A single aspartate in a loop stood out at this site, where every other contacted residue lay in a helix. It belonged to the small ribosomal subunit protein bS20 from Planctomycetota, the target for a nanobody. All structures here were computed, and every effect on binding is a prediction rather than a measurement.

Target sequence: MPNSNSATKRLRQNVTRRDRNRAVKSDLRTQLRKVHAAVAAGDVATAEAEFIVVAKKLDQAGSSKIMHRNTASRTKSRLQKAIKAVKQKAAQ

Starting nanobody: QVQLVESGGGLVQPGGSLRLSCVASGFTIRHDSMNWFRQAPGKEREFVAGVTAEGGFTYYADSVKGRFTVSRDDAKNTVYLQMNSLKPEDTGVYYCKRLEYDTFETLWGQGTQVTVSS

A model of the two together, with the target as the first chain:
């Protein structure tokens, strides 16, 4: 008697989890785009601030396994290099 | 028609305070980082302060840290700059700036004059 209820509950929980994970990934793409926009504009101050925001989100995604921790770490490193390049160009 | 309109500038003595407002029309600011810049006569525009949309994270030029506070009220579509302990070096035209993250387009306001003089 309880087998179909347990299977139905598990299916609903899986769908809800997938929707939350998709929302997190979509938000990450938006926040990454904000850093790239500031980098493209040469706006170092905004790029550094948006990096702080997205770095927290990348760490959270890595901890919750929505994203592999190595992927989150590599993404942060690439953003830091891009920001450093803009800062170095402004100093020359 | 999209615009940013600054107000609240004026003449103030050193040590005084002013609060600037930047009202947006034709778009909502809730998704954008919003910045204040200033320009002294004969100089380039320089960054003053900014606030991100997500988390409301504020950031400042070193020359204004501890004296200026940037904030946003997304319901009023407005960004503020509270300027305390004003110095003559703060004199200039203050501009509000938007960087649209999807198109990478920059929008500037017309500016408001701030003069700090004894």
């Amino acid at each position: 008697m309880p087998n179909s209820n347990s299977a139905t509950k598990r299916l609903r929980q899986n769908v809800t989890r997938r929707d939350r994970n998709r929302a997190v990934k979509s938000d990450l793409r938006t926040q990454l785009r904000k850093v790239h926009a500031a980098v493209a504009a040469g706006d170092v101050a905004t790029a550094e601030a948006e990096f702080i925001v997205v770095a927290k989100k990348l760490d959270q995604a890595g901890s919750s396994k929505i994203m592999h921790r190595n992927t989150a770490s590599r993404t942060k490193s690439r953003l830091q290099k891009a920001i450093k390049a803009v800062k170095q160009k402004a100093a020359q | 028609q999209v615009q940013l309109v600054e107000s609240g500038g004026g003449l103030v003595q050193p040590g005084g305070s002013l609060r600037l407002s930047c009202v947006a029309s034709g778009f909502t600011i809730r998704h954008d980082s919003m910045n204040w810049f200033r320009q002294a006569p004969g100089k380039e525009r320089e960054f003053v302060a900014g606030v991100t949309a997500e988390g409301g994270f504020t950031y400042y030029a070193d020359s204004v840290k501890g004296r200026f506070t940037v904030s946003r009220d997304d319901a009023k579509n407005t960004v503020y700059l509270q300027m305390n302990s004003l110095k003559p070096e703060d004199t200039g035209v203050y501009y509000c700036k938007r960087l649209e993250y999807d198109t990478f387009e920059t929008l500037w306001g017309q500016g408001t004059q701030v003069t700090v003089s004894s």

Residues are numbered sequentially along each chain, not by an antibody scheme. The target's loop aspartate, Asp43, adjoined an alanine-rich surface bordered by charged residues such as Arg33, Lys34, Glu50 and Lys57. Each trial made one substitution in the incumbent, the best design up to that point.

## Trial 1: Ser33Gly

Ser33Gly appeared highly detrimental to predicted binding. The binder's Ser33, in CDR1, had formed a hydrogen bond with the target's Glu50, and the glycine variant could not be placed on the target with confidence. Glycine has no hydroxyl to offer a carboxylate and also loosens the backbone, so either effect may have contributed.

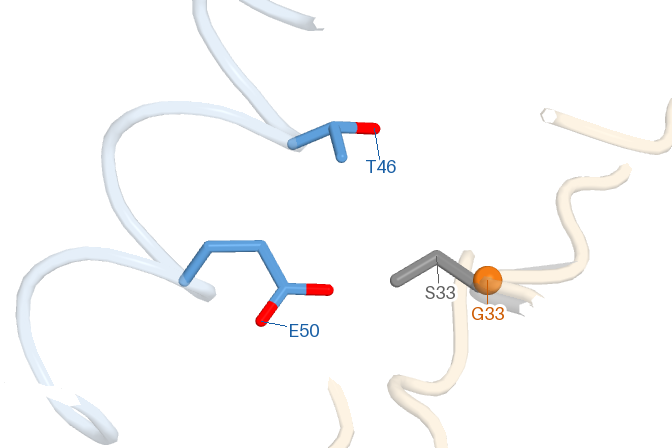
Ser33Gly beside the target's Thr46 and Glu50, with the old side chain gray, the new one orange and target residues blue. These views use one predicted model apiece and draw its polar contacts as dashes; a bond that most other predictions lack is treated as absent in the text.

## Trial 2: Phe104His

The Phe104His variant seemed, by prediction, to bind far less strongly than the incumbent. Phe104 in CDR3 had rested against the target's Arg33, His36, Ala37 and Ala40, whereas histidine yielded no reliable complex. Its smaller, more polar ring was presumably a poor cover for the alanine methyl groups.

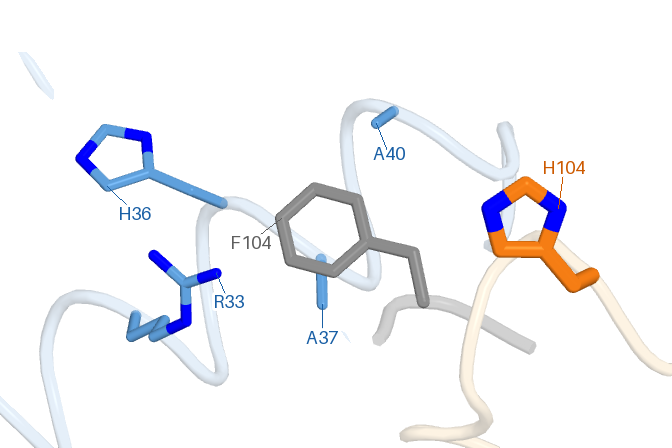
Phe104His with the target's Arg33, His36, Ala37 and Ala40.

## Trial 3: Tyr59Lys

Tyr59Lys was probably a much worse binder, according to the modelling. Tyr59 in CDR2 had lain across the target's Ala45, Thr46 and Ala49 while hydrogen bonding to Thr46. With lysine, the binding geometry became uncertain. A flexible, charged chain likely could not replace a flat ring on this uncharged patch.

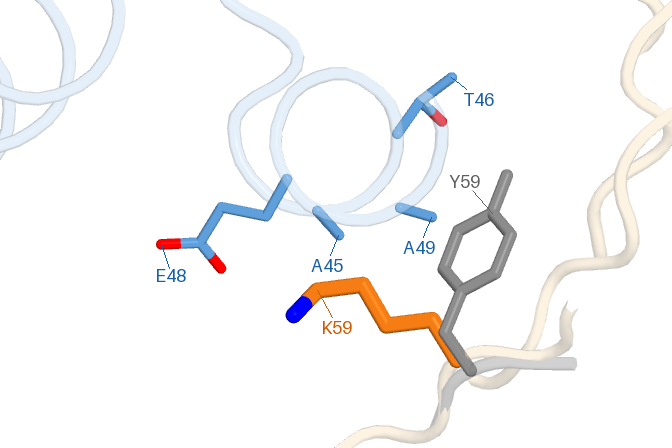
Tyr59Lys near the target's Ala45, Thr46, Glu48 and Ala49.

## Trial 4: Tyr59Leu

For Tyr59Leu, the computed verdict was a large loss. Leucine kept a hydrophobic side chain at this position but could not make the tyrosine's hydrogen bond to the target's Thr46, and no dependable pose emerged. Together with the lysine result, this suggested a need for the ring, the hydroxyl or both.

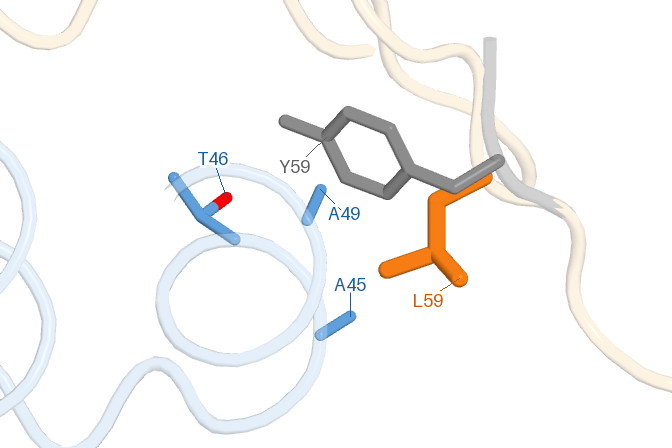
Tyr59Leu with the target's Ala45, Thr46 and Ala49.

## Trial 5: Ser33Tyr

In silico, Ser33Tyr lowered affinity sharply. Tyrosine retained a hydroxyl but carried it much farther from the backbone than the serine that had bonded to the target's Glu50, and the variant had no well-defined placement. Since glycine had also fared badly, the position seemed to call for a side chain both small and polar.

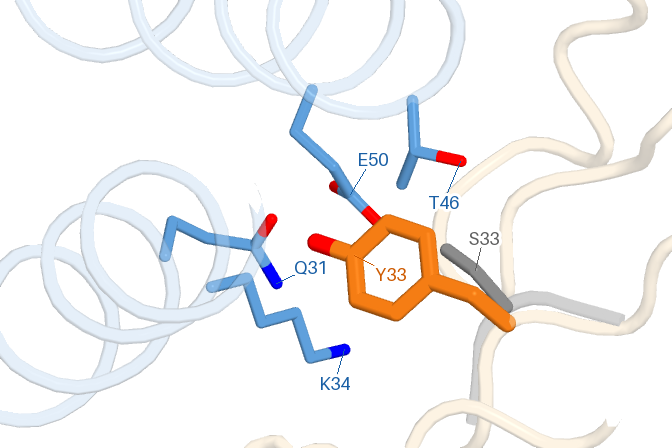
Ser33Tyr among the target's Gln31, Lys34, Thr46 and Glu50.

## Trial 6: Phe104Asn

Phe104Asn appeared very harmful to modelled binding. A short amide replaced the ring that had covered the target's helix from Arg33 to Ala40, and the complex could no longer be predicted reliably. Both polar replacements thus pointed to a preference for a broad, nonpolar side chain here.

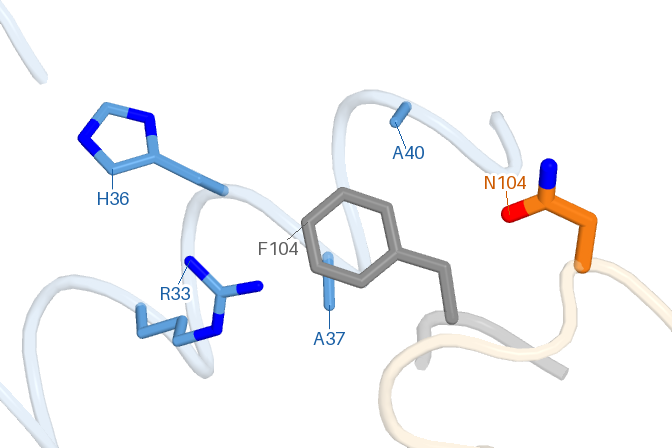
Phe104Asn facing the target's Arg33, His36, Ala37 and Ala40.

## Trial 7: Tyr101Glu

It seemed from the calculation that the Tyr101Glu variant bound far more weakly than the incumbent. Tyr101 in CDR3 had leaned on the target's Thr30, Arg33 and Lys34. Glutamate might have complemented those two positive charges, yet it gave no trustworthy pose. Arginine and lysine also have long hydrocarbon stems, and packing a ring against them may have mattered more.

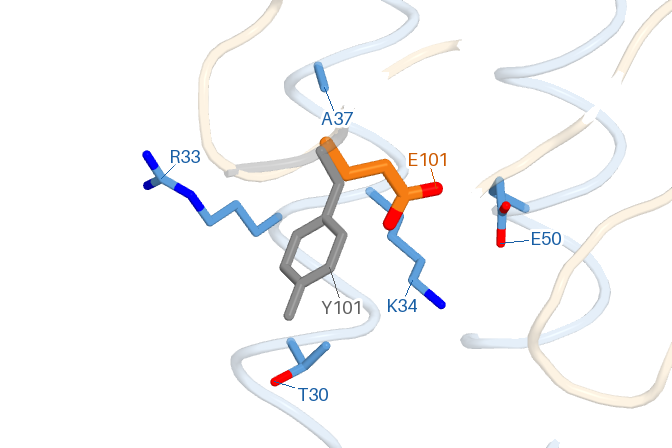
Tyr101Glu with the target's Thr30, Arg33, Lys34, Ala37 and Glu50.

## Trial 8: Ala53Val

Ala53Val was predicted to be a much worse binder. The binder's Ala53, in CDR2, had only grazed the target's Lys34, but with valine the nanobody found no convincing position. So faint a contact did not explain the result, although a branched side chain may have crowded the interface or disturbed the loop.

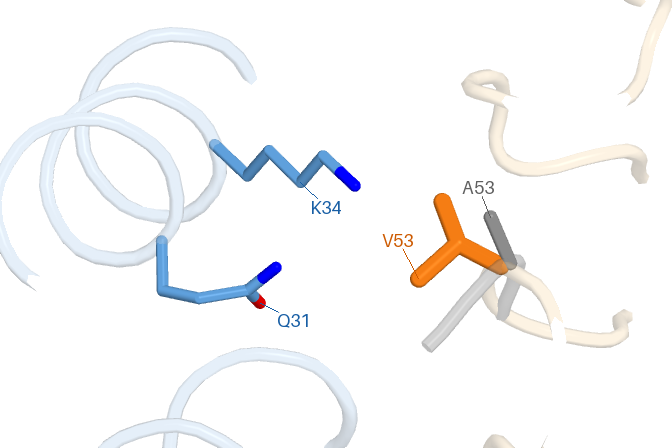
Ala53Val near the target's Gln31 and Lys34.

## Trial 9: Phe57Leu

The predicted verdict on Phe57Leu was a gain, and the variant became the incumbent. The binder's Phe57, in CDR2, had packed against the target's Ala49 and Ile52, and leucine touched the same pair. The contacts therefore did not account for the improvement, though a smaller aliphatic group may have fitted this nonpolar spot more comfortably.

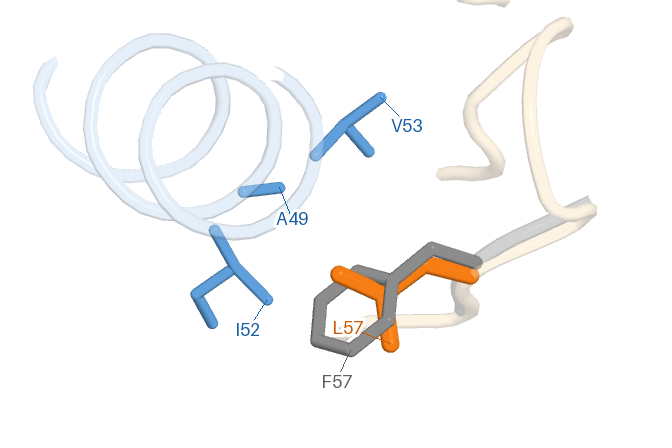
Phe57Leu with the target's Ala49, Ile52 and Val53.

## Trial 10: Tyr101Trp

In silico, Tyr101Trp greatly reduced affinity relative to the new incumbent. There, Tyr101 had packed against the target's Thr30, Arg33 and Lys34 and shared a backbone hydrogen bond with Arg33. Tryptophan left the pose in doubt. Aromatic character alone was apparently insufficient, perhaps because the double ring was too bulky or lacked the hydroxyl.

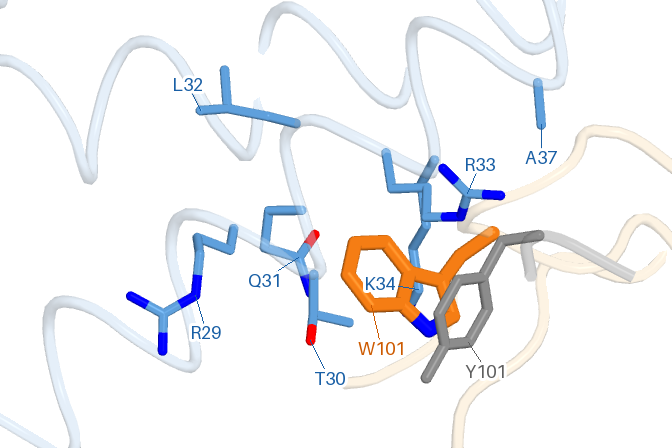
Tyr101Trp beside the target's helix from Arg29 to Lys34, along with Ala37.

## Trial 11: His31Tyr

His31Tyr appeared inconsequential for predicted binding and was not carried forward. The binder's His31, in CDR1, had a backbone hydrogen bond with the target's Lys34, and tyrosine preserved it. That interaction evidently did not depend on which of the two rings was present.

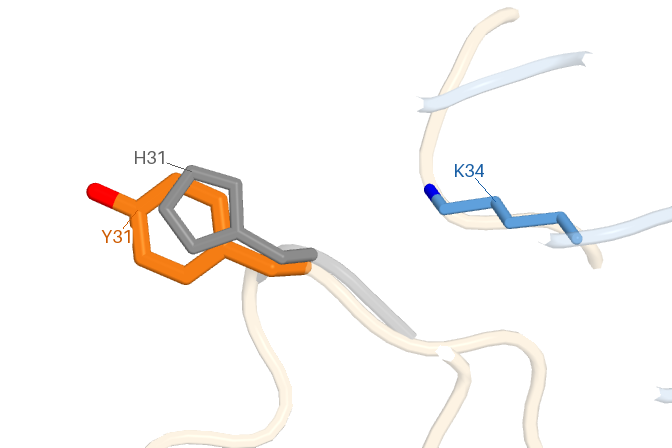
His31Tyr with the target's Lys34.

## Trial 12: Tyr101Asp

The Tyr101Asp variant seemed to bind much less strongly than the incumbent in the modelling. Aspartate removed the ring that had lain against the target's Thr30, Arg33 and Lys34, and no credible complex resulted. As with glutamate, a negative charge did not appear to compensate for the lost packing surface.

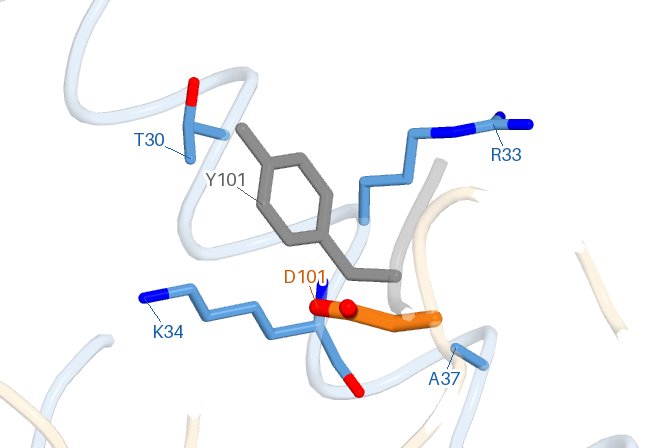
Tyr101Asp near the target's Thr30, Arg33, Lys34 and Ala37.

## Trial 13: Tyr101Arg

Tyr101Arg was probably a far worse binder, by prediction. It put a positive charge where tyrosine had met the target's Arg33 and Lys34, and its placement was unreliable. Repulsion was plausible, but acidic and aromatic replacements had also done poorly, so losing tyrosine's particular fit was the simpler explanation.

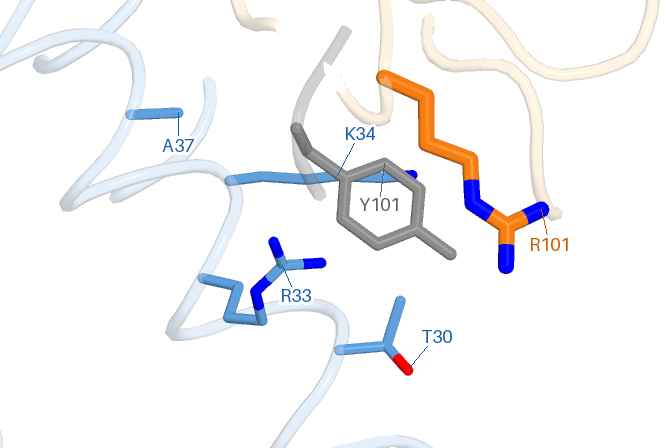
Tyr101Arg with the target's Thr30, Arg33, Lys34 and Ala37.

## Trial 14: Lys97Arg

For Lys97Arg, the computed verdict was a gain, and it joined Phe57Leu in the incumbent. Lys97 in CDR3 had formed a salt bridge with the target's Asp43, which arginine maintained. Its flat guanidinium group can engage both oxygens of a carboxylate, a possible reason for the improvement. The gain came even though the binder's Asn35 lost its hydrogen bond to Asp43 and Tyr101 stopped packing against the target's Arg33.

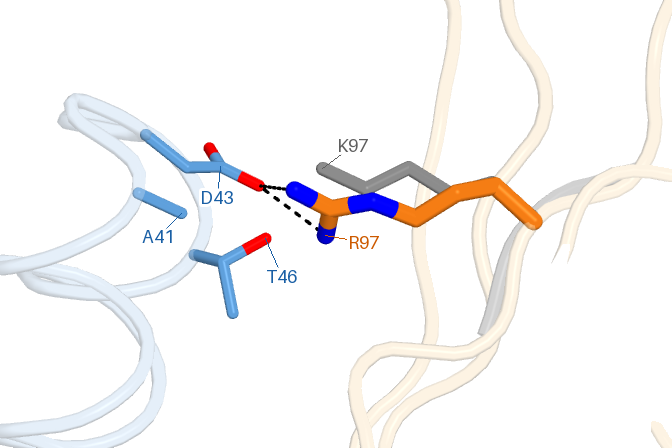
Lys97Arg with the target's Ala41, Asp43 and Thr46.

## Trial 15: Asp102His

In silico, Asp102His left affinity about unchanged, and the incumbent stayed. Asp102 in CDR3 had made both a salt bridge and a backbone hydrogen bond with the target's Arg33. Histidine kept only the hydrogen bond, while the binder's Tyr101 and Phe104 regained packing against that arginine. Either the packing offset the lost charge pair, or the salt bridge had contributed little.

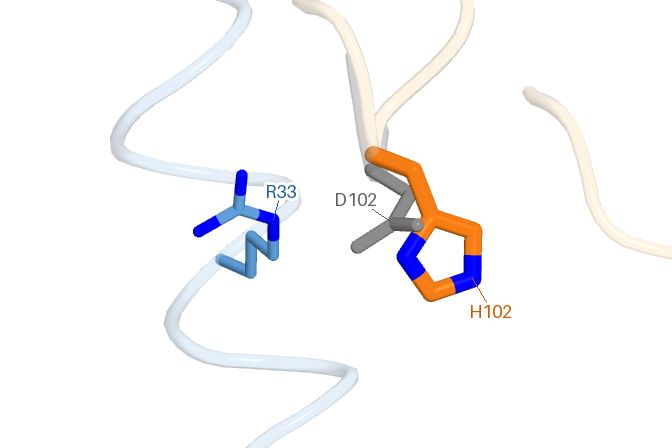
Asp102His beside the target's Arg33.

## Trial 16: Tyr101Asn

Tyr101Asn appeared severely detrimental to predicted binding. In the incumbent, Tyr101 packed against the target's Thr30 and Lys34 and retained its backbone hydrogen bond with Arg33. Asparagine produced no settled pose. That a neutral amide fared like the charged and bulkier replacements strengthened the inference that tyrosine's shape mattered.

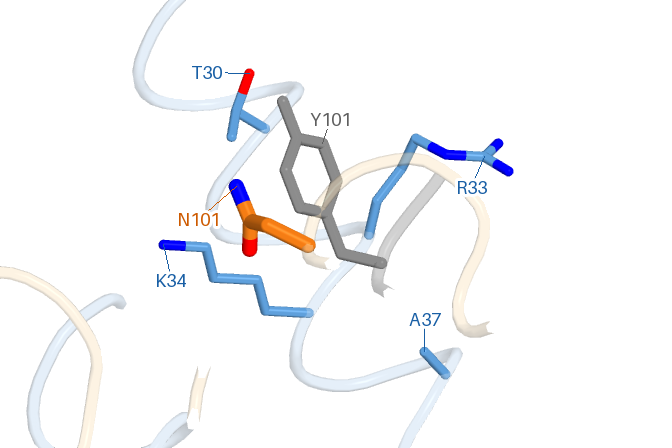
Tyr101Asn with the target's Thr30, Arg33, Lys34 and Ala37.

## Trial 17: Glu54Arg

The Glu54Arg variant seemed, as modelled, to bind far less strongly than the incumbent. Glu54 in CDR2 had touched the target's Gln31, Val53 and Lys57, forming a salt bridge with the lysine. Arginine gave no dependable complex, probably because reversing the charge turned that attraction into repulsion.

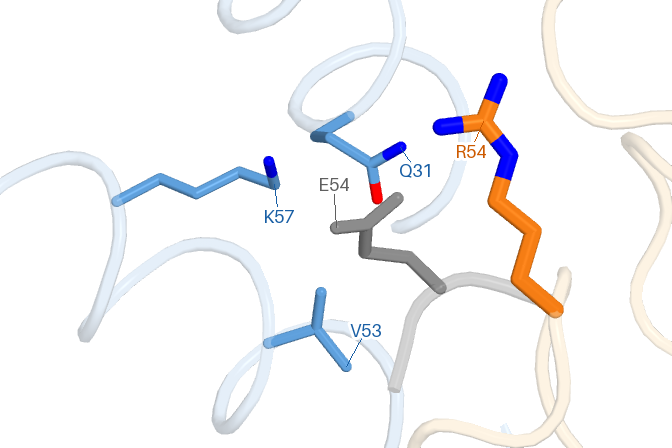
Glu54Arg near the target's Gln31, Val53 and Lys57.

## What the predictions favored

The best design was Phe57Leu + Lys97Arg. It was predicted to bind far better than the starting nanobody, with moderate confidence in the modelled interface.

Final nanobody: QVQLVESGGGLVQPGGSLRLSCVASGFTIRHDSMNWFRQAPGKEREFVAGVTAEGGLTYYADSVKGRFTVSRDDAKNTVYLQMNSLKPEDTGVYYCRRLEYDTFETLWGQGTQVTVSS

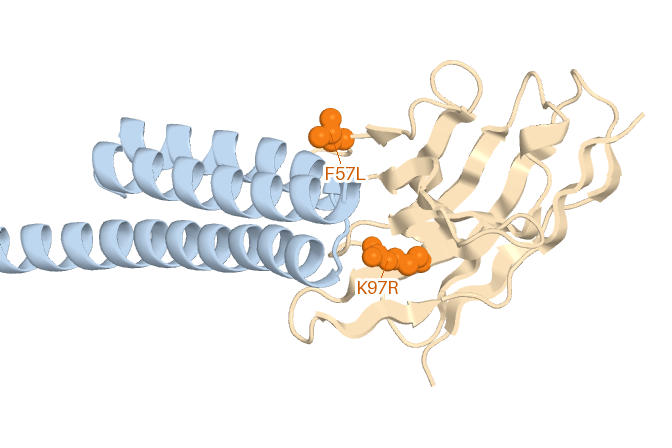
The final complex, with the target pale blue, the binder pale orange and the Phe57Leu + Lys97Arg side chains as orange spheres.

The predictions favored a binder that covered the target's helices with closely fitting rings and aliphatic groups. On the binder, that meant Phe104 over His36, Ala37 and Ala40, Tyr59 over Ala45, Thr46 and Ala49, Tyr101 against Thr30 and Lys34, and leucine at position 57 against Ala49 and Ile52. The binder's Phe47, Thr52 and Leu99 added further packing but were never varied.

Around that surface, the favored polar partners were Arg97 for the target's Asp43, Glu54 for its Lys57 and the small Ser33 for its Glu50. Binder positions 31 and 102 each tolerated the one replacement tried, with their backbone hydrogen bonds intact.

The predictions argued against polar replacements for the binder's Phe104, giving up either Tyr59 or Tyr101, removing or enlarging the side chain of Ser33, adding bulk at Ala53, and placing a positive charge opposite the target's Lys57. Both predicted gains came from conservative substitutions that kept an existing interaction while changing the shape of the group making it.